A small protein surface that mixes exposed hydrocarbon with charges of both signs poses a double problem: a partner must cover the nonpolar patches while leaving each charge either paired or in water. Here the surface belongs to an excisionase-family DNA binding domain-containing protein from Actinomycetes, and the partner is an antibody Fv.

Target sequence: MPVSTLNRDELLQLPAMVDLATAARALGVGRTKAYELAKSGAFPCPVLRIGTTYRVRTADLLRLVGIERQQPGSEDPPARTDT

Starting Fv: VH: DVQLQESGPSLVKPSQTLSLTCSVTGDSITNDVESWIRKFPGNRLEYMGYVDDEGEAYYNPSLKSRISITRDTSKNQYYLDLNSVTTEDTATYYCANRRSKYWGQGTLVTVSA VL: DIVLTQSPATLSVTPGNSVSLSCRASQSVLLFLHWYQQKSHESPRLLIKFASRLESGIPSRFSGSGSGTDFTLSINSVETEDFGMYFCQQLLSEPRTFGGGTKLEIK

The predicted pose of the binder on its target:
């Protein structure tokens, strides 16, 4: 089993953007911990803040858990952003 | 490029408050998260806490009654206050941004009578 | 607090040889483990994010592996500029904690 509470088939069926709680299940952490990680800047893939909500791109989750090919600097373009 | 620089006194007497400033250039701090870390003599690192993009702070429980981390987005600065210092608070103090990619140069603060 | 135990405390190596540095956590930190380098009189420099992701601008001779409680930083063909302190940091449990460090020195 991967370390997440979502299996591979479930991860592949996710919409293009998911809420933080869903992203947390992919990492095997609870909702409260996921918000803590996002607020502290320690969430392992880019988190988009839209008003009071956090969103995560499913493509970044798949790359993180090893369902896609990894690329150098895969979560952010090296020249434009830090997270 | 983003740069962080710590400033403040290098010598503080016991029981006083240690106050440091982290000045940020190259980007706005409004949407950033900033941490304070210190390195004791003997190379031990301690994470002190952070302030988030809404201005709310988290503190290491070992310091919670003595520490305050704040920010001023209009000055693009973060602040560390550590109350009631002792010689055991002698350390090099660093500020670092989200995910610890950018660190300031560090400032040595000595606590002695 | 999660304790990170780094070993060895000091590692002497001739430039050109390869080394591995260990970080062991007192409980699982999943993949939430960073590696830093700190040379004398410099601030820490992030090398590896989340156990295995190389930070941009870091030479490819650095790599990280592991998950859970056992993590390894590997340096292929150590160069003279690589000498200094290496620290691991866990970011899963607050307070975040650092390991005690491994000093990499010239043999």
């Amino acid at each position: 089993m991967p370390v997440s509470t979502l299996n591979r088939d479930e991860l592949l069926q996710l919409p293009a953007m998911v809420d933080l709680a869903t992203a947390a299940r992919a990492l095997g952490v609870g909702r409260t911990k996921a918000y803590e990680l996002a607020k502290s800047g320690a969430f392992p893939c880019p988190v988009l803040r839209i008003g009071t909500t956090y969103r995560v791109r499913t493509a970044d989750l798949l790359r993180l858990v090893g369902i896609e090919r990894q690329q150098p600097g895969s979560e952010d373009p090296p020249a434009r952003t830090d997270t | 490029d983003v740069q962080l620089q710590e400033s403040g006194p290098s010598l503080v007497k016991p029981s006083q408050t240690l106050s440091l400033t982290c000045s940020v250039t190259g980007d706005s701090i409004t949407n950033d998260v900033e941490s304070w870390i210190r390195k004791f003599p003997g190379n031990r690192l301690e994470y002190m806490g952070y302030v988030d993009d809404e201005g709310e702070a988290y503190y290491n429980p070992s310091l919670k009654s003595r520490i305050s981390i704040t920010r001023d987005t209009s000055k693009n600065q973060y602040y560390l206050d550590l109350n009631s210092v002792t010689t055991e608070d002698t350390a090099t103090y660093y500020c670092a941004n989200r995910r610890s990619k950018y660190w300031g140069q560090g400032t040595l603060v000595t606590v002695s009578a | 607090d999660i304790v990170l135990t780094q070993s060895p405390a000091t590692l002497s190596v001739t430039p050109g040889n390869s080394v591995s540095l260990s970080c062991r956590a007192s409980q699982s930190v999943l993949l939430f483990l960073h590696w830093y380098q700190q040379k004398s009189h410099e601030s820490p420099r992030l090398l590896i994010k989340f156990a295995s992701r190389l930070e941009s601008g870091i030479p490819s001779r650095f790599s990280g592996s592991g998950s859970g409680t056992d993590f390894t930083l590997s340096i292929n063909s150590v160069e003279t500029e690589d000498f200094g302190m290496y620290f691991c940091q866990q970011l899963l449990s607050e307070p975040r904690t650092f390991g005690g460090g491994t000093k990499l020195e010239i043999k």

Numbering runs sequentially along each chain; antibody residues are marked VH or VL, and unmarked residues belong to the target. The site centers on a helix bearing Lys33, Glu36, Leu37, Lys39 and Ser40, followed by a loop from Gly41 to Pro44, with Arg49 on a nearby strand. All structures are predicted, and each effect comes from comparing the scores of modelled interfaces, not from measurement. Every candidate is built on, and judged against, the best design so far, called the incumbent.

The first candidate carries VL Phe32Val, replacing a CDR-L1 ring that rests against Leu37 and Pro44. Computed binding goes down sharply, and no reliable complex emerges. With nothing else changed to compensate, the short valine probably gives up too much nonpolar contact.

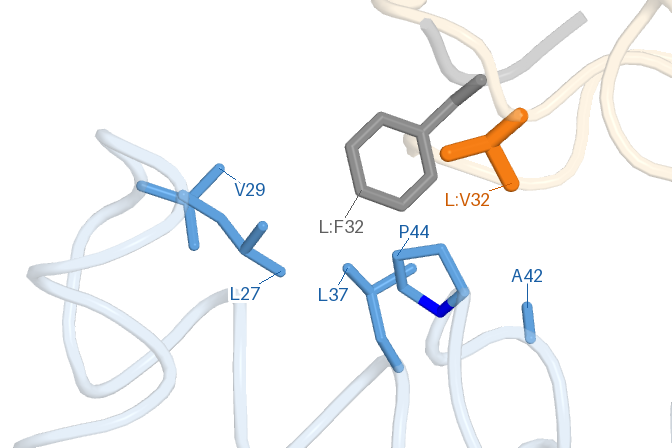
VL Phe32Val near Leu37 and Pro44, with the old side chain in gray, the new one in orange and target residues in blue. These views use one predicted model apiece and draw its polar contacts as dashes; the text follows the consensus of the predictions, so the two can differ.

VH Arg98His alters a CDR-H3 residue that lies against Gly41. The score is essentially unchanged. Histidine makes no persistent contact with the target, suggesting that the arginine's contact is worth little.

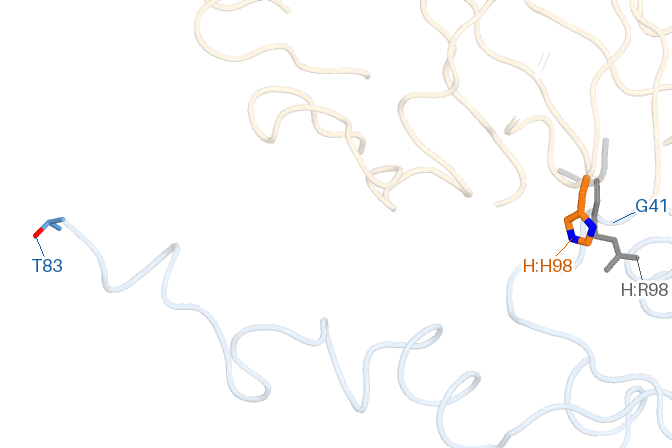
VH Arg98His with Gly41 and Thr83.

In CDR-H2, VH Tyr50Phe removes the hydroxyl from a ring that packs against Lys39 and Ser40. The candidate is predicted to bind about as well as the incumbent, which stays. Phenylalanine keeps the same packing, so the hydroxyl appears dispensable. Elsewhere, VL Glu94 no longer sits close to the like charge of Glu36.

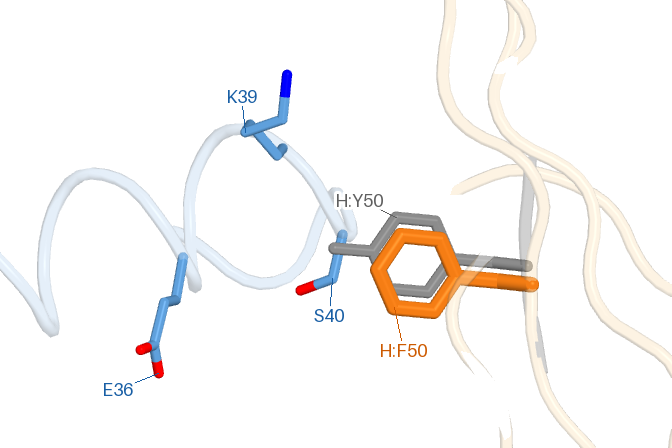
VH Tyr50Phe with Glu36, Lys39 and Ser40.

The next candidate combines VH Tyr50His, VH Asp52Lys, VH Tyr102Arg and VL Leu30Gln. Besides the ring on Lys39 and Ser40, these replace an aspartate salt-bridged to Lys39, a tyrosine without steady contact, and a leucine grazing Leu27, Gly28 and Val29. The set is expected to reduce affinity greatly, and its placement is uncertain. Repulsion between the new lysine and Lys39 is plausible, though no substitution is isolated.

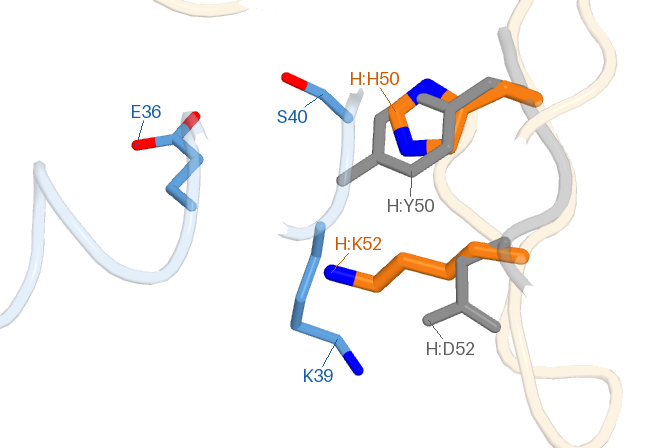
VH Tyr50His and VH Asp52Lys, superimposed on the incumbent's pose, with Glu36, Lys39 and Ser40.

VH Tyr50Gln exchanges that same ring for a flexible amide. By the score it is far inferior, with no dependable binding mode. Since phenylalanine is tolerated, the likely requirement is a broad, flat surface against Ser40 and the hydrocarbon stem of Lys39.

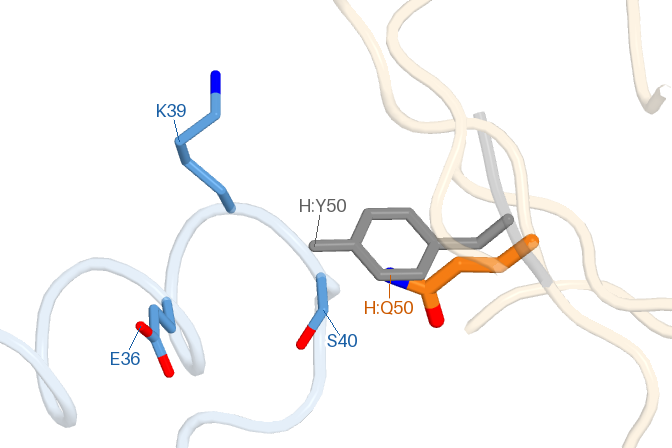
VH Tyr50Gln with Glu36, Lys39 and Ser40.

VH Asp52Lys returns alongside VH Glu54Leu, VL Leu30Phe and VL Leu92Asn. In the incumbent, both acids pair with Lys39, and VH Glu54 also engages Arg49. VL Leu30 lies at the rim, while VL Leu92 packs on Lys33 and hydrogen-bonds to it through its own backbone. Computed binding falls steeply, leaving no trustworthy pose. Stripping Lys39 of its acidic partners could explain this, but the VL substitutions may contribute.

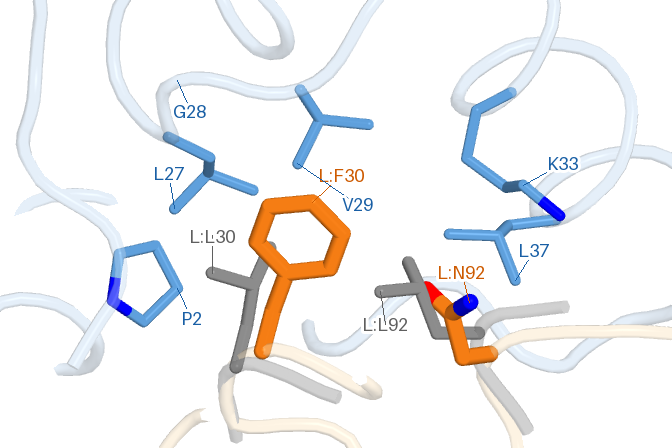
VL Leu92Asn and VL Leu30Phe with Leu27, Val29, Lys33 and Leu37.

Another candidate joins VH Glu56Asp and the framework substitution VL Lys49Arg, both at positions without steady contact, to VL Phe32Met and VL Phe50Ile. The VL Phe32 ring covers Leu37 and Pro44, and VL Phe50 covers Ala42 and Pro44. This version is predicted to bind worse. Methionine keeps the old partners, isoleucine trades Ala42 for Leu64, and the new aspartate and arginine only brush Lys39 and Pro44, respectively. The Fv shifts: VL Leu31 leaves Pro44, and VL Arg53 moves its hydrogen bond from the Pro44 backbone to that of Arg63. A looser fit around the proline may be responsible.

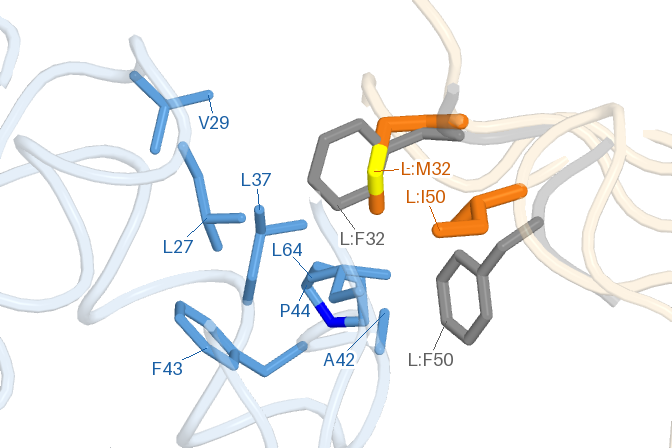
VL Phe32Met and VL Phe50Ile with Leu37, Ala42, Pro44 and Leu64.

VL Arg96Phe replaces a CDR-L3 arginine that hydrogen-bonds to both the side chain and the backbone of Ser40. A large reduction in affinity is expected, and the complex cannot be placed with confidence. A phenyl ring donates no hydrogen bonds, so it probably leaves the carbonyl at this helix end unsatisfied.

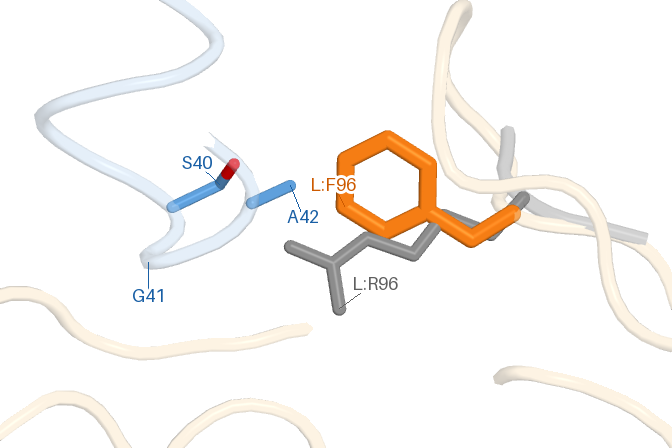
VL Arg96Phe, superimposed on the incumbent's pose, with Ser40, Gly41 and Ala42.

VL Glu94Asp shortens an acid that packs against Glu36 despite their shared charge. The candidate is inferior by the score. Aspartate remains near Glu36 but no longer packs on it, apparently keeping the repulsion while losing the useful contact.

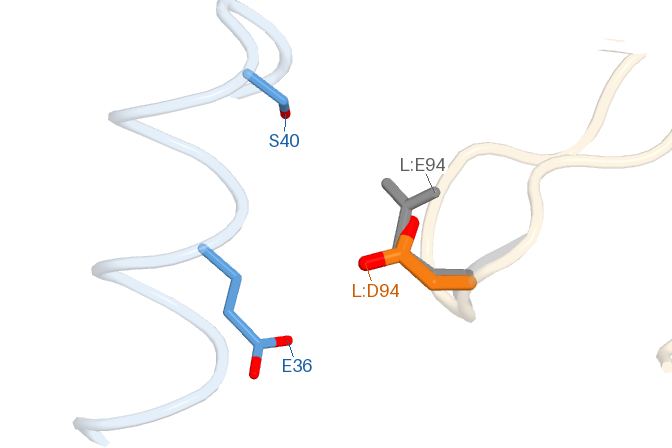
VL Glu94Asp with Glu36 and Ser40.

VH Asp52Asn, VH Arg98Ser, VL Phe32Asn and VL Ser93Asp arrive together. The old residues supply, in order, a salt bridge to Lys39, packing on Gly41, packing on Leu37 and Pro44, and a glancing contact with Lys33. Computed binding holds about level, and the incumbent stays. In a shifted pose, VH Asn52 hydrogen-bonds to the Lys39 backbone and VL Asp93 forms a salt bridge with Lys33, while VH Ser98 and VL Asn32 hardly reach the target. VL Leu31 loses Pro44, VL Arg96 loses the Ser40 side chain, and VL Glu94 moves clear of Glu36. Polar gains may offset the losses, so the VL Phe32 ring is not indispensable in every setting.

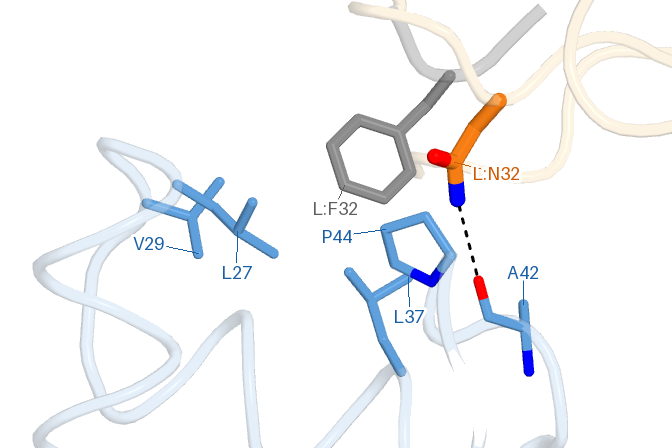
VL Phe32Asn with Leu37, Ala42 and Pro44.

VH Tyr50Lys, VH Asp52Glu, VH Arg99Glu and VL Leu31Trp change the ring and an acid beside Lys39, an arginine skimming Gly41, and a leucine packed on Pro44. The result is predicted to bind much worse and has no settled orientation. Losing the ring while adding positive charge beside Lys39 could suffice, so tryptophan cannot be judged separately.

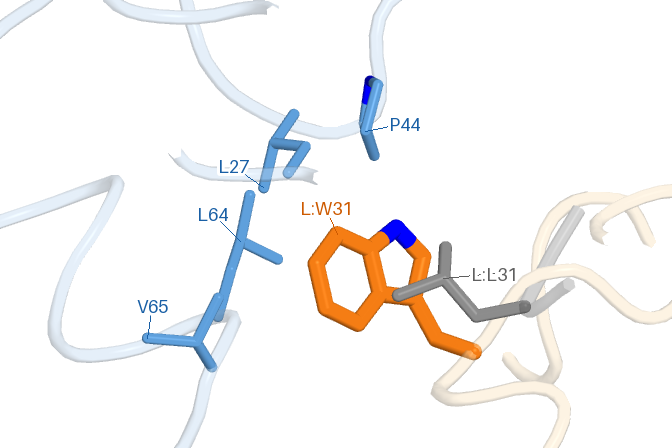
VL Leu31Trp with Leu27, Pro44, Leu64 and Val65.

VL Ser93Pro affects a residue in only slight contact with Lys33. Computed binding drops heavily, and the model finds no convincing arrangement. The lost contact hardly explains this; proline may distort the CDR-L3 backbone, which binds Lys33 through neighboring VL Leu92.

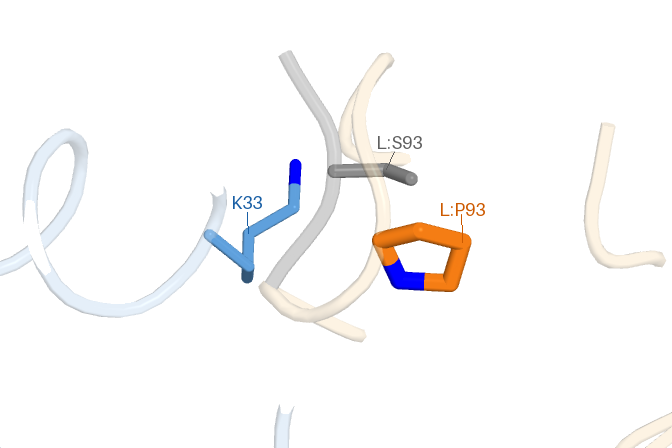
VL Ser93Pro with Lys33.

VL Leu31Phe puts an aromatic ring in place of the leucine on Pro44. It is expected to enhance affinity, and the candidate becomes the incumbent. Phenylalanine keeps Pro44 and also reaches Leu64, presumably covering more of the nonpolar patch.

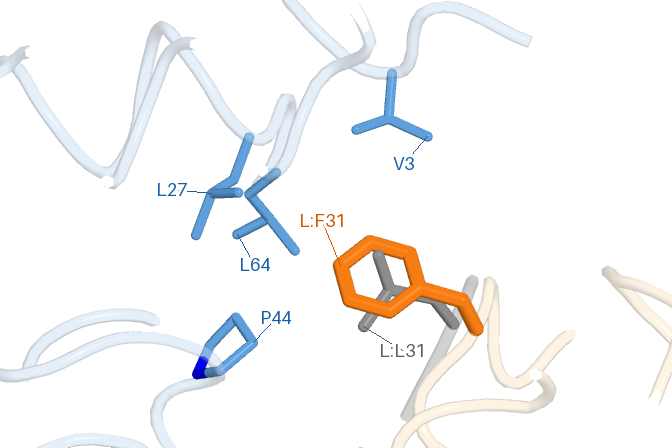
VL Leu31Phe with Leu27, Pro44 and Leu64.

On this background come VH Glu54Tyr, VH Arg98Tyr, VH Arg99Glu and VL Leu91Phe. VH Glu54 pairs with Lys39 and Arg49, and VL Leu91 packs on Ala42. The arginines now reach the target's tail: VH Arg98 contacts Asp82 and Thr83 as well as Gly41, and VH Arg99 pairs with Asp82. The combination is markedly inferior by the score, with no credible docking. Lost salt bridges or crowding at Ala42 are possible causes that cannot be separated.

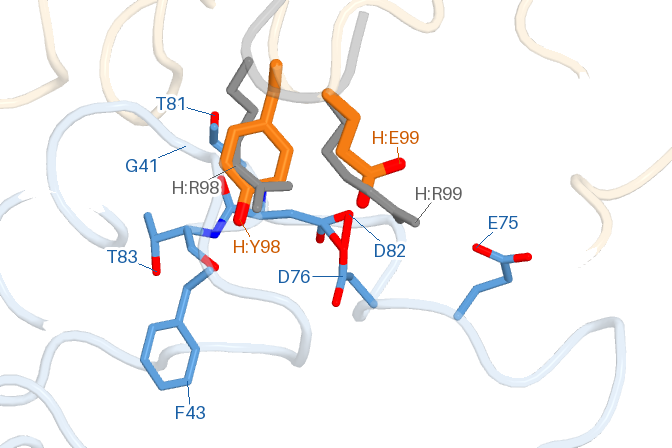
VH Arg98Tyr and VH Arg99Glu, superimposed on the incumbent's pose, with Gly41, Asp82 and Thr83.

VH Asp53Trp and VH Arg99Thr, which remove salt bridges to Arg49 and Asp82 respectively, are combined with VL Leu92Phe at Lys33 and VL Glu94Leu at Glu36. Computed binding goes up, and all these substitutions pass into the new incumbent. The pose shifts, and tryptophan spreads across Ala38, Lys39, Arg49 and Tyr54, while threonine makes no steady contact. VL Phe92 preserves the packing and backbone hydrogen bond at Lys33, and VL Leu94 packs on Glu36 without a like charge. Broader burial and relieved repulsion are both plausible, but the credit belongs to the set.

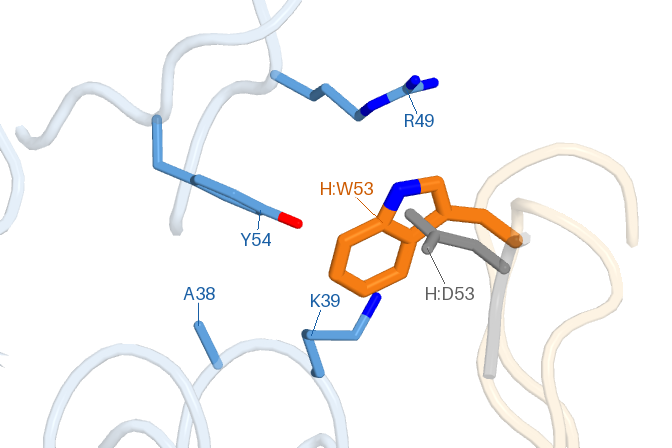
VH Asp53Trp with Ala38, Lys39, Arg49 and Tyr54.

VL Phe92Val shrinks the side chain now lying on Lys33. The candidate is predicted to bind far worse, and its position is unresolved. Leucine and phenylalanine both extend farther than valine, whose short, beta-branched shape may miss the lysine stem or disturb the backbone hydrogen bond.

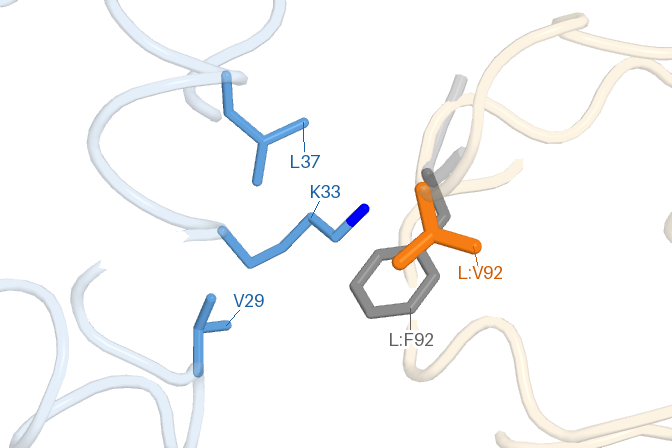
VL Phe92Val with Val29, Lys33 and Leu37.

VL Leu94Tyr enlarges the residue packed on Glu36. Reduced affinity is expected. Tyrosine scarcely meets Glu36, and VH Trp53 loses its packing on Ala38 and Lys39, suggesting that the ring fits poorly and unsettles the other side of the interface.

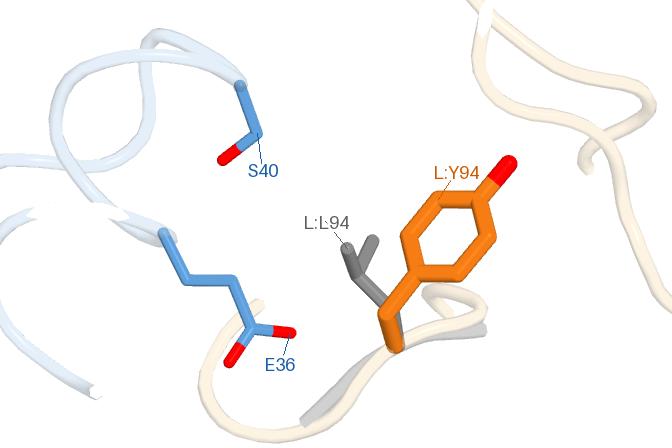
VL Leu94Tyr with Glu36 and Ser40.

The best design overall therefore carries VH Asp53Trp, VH Arg99Thr, VL Leu31Phe, VL Leu92Phe and VL Glu94Leu. It is predicted to bind far better than the starting Fv, although confidence in its interface is moderate and the contact between VL Phe31 and Leu64 does not persist.

Final Fv: VH: DVQLQESGPSLVKPSQTLSLTCSVTGDSITNDVESWIRKFPGNRLEYMGYVDWEGEAYYNPSLKSRISITRDTSKNQYYLDLNSVTTEDTATYYCANRTSKYWGQGTLVTVSA VL: DIVLTQSPATLSVTPGNSVSLSCRASQSVLFFLHWYQQKSHESPRLLIKFASRLESGIPSRFSGSGSGTDFTLSINSVETEDFGMYFCQQLFSLPRTFGGGTKLEIK

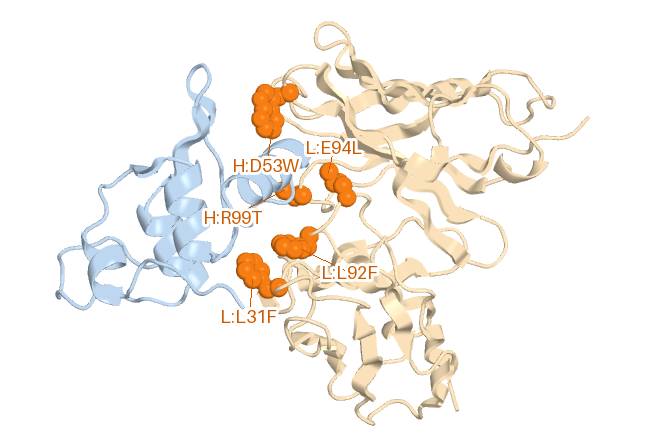
The final complex, with the target in pale blue, the Fv in pale orange and the side chains that differ from the start as orange spheres.

For this target, the predictions favor nonpolar cover over Leu37, Ala42 and Pro44, supplied by phenylalanines at VL 31, 32 and 50 and leucine at VL 91. Along the helix, they favor an aromatic ring at VH 50, a hydrogen-bond donor at VL 96 for the Ser40 backbone, and leucine or phenylalanine at VL 92 against Lys33. Lys39 is met by acids at VH 52, 54 and 56, though their individual worth is untested. Tryptophan at VH 53 and a compact, uncharged leucine at VL 94 are supported as part of a group, while VH 98 appears to matter little. The predictions argue against valine at VL 32 or 92, proline at VL 93, aspartate or tyrosine at VL 94, glutamine at VH 50, phenylalanine at VL 96 and, less certainly, positive charge facing Lys39.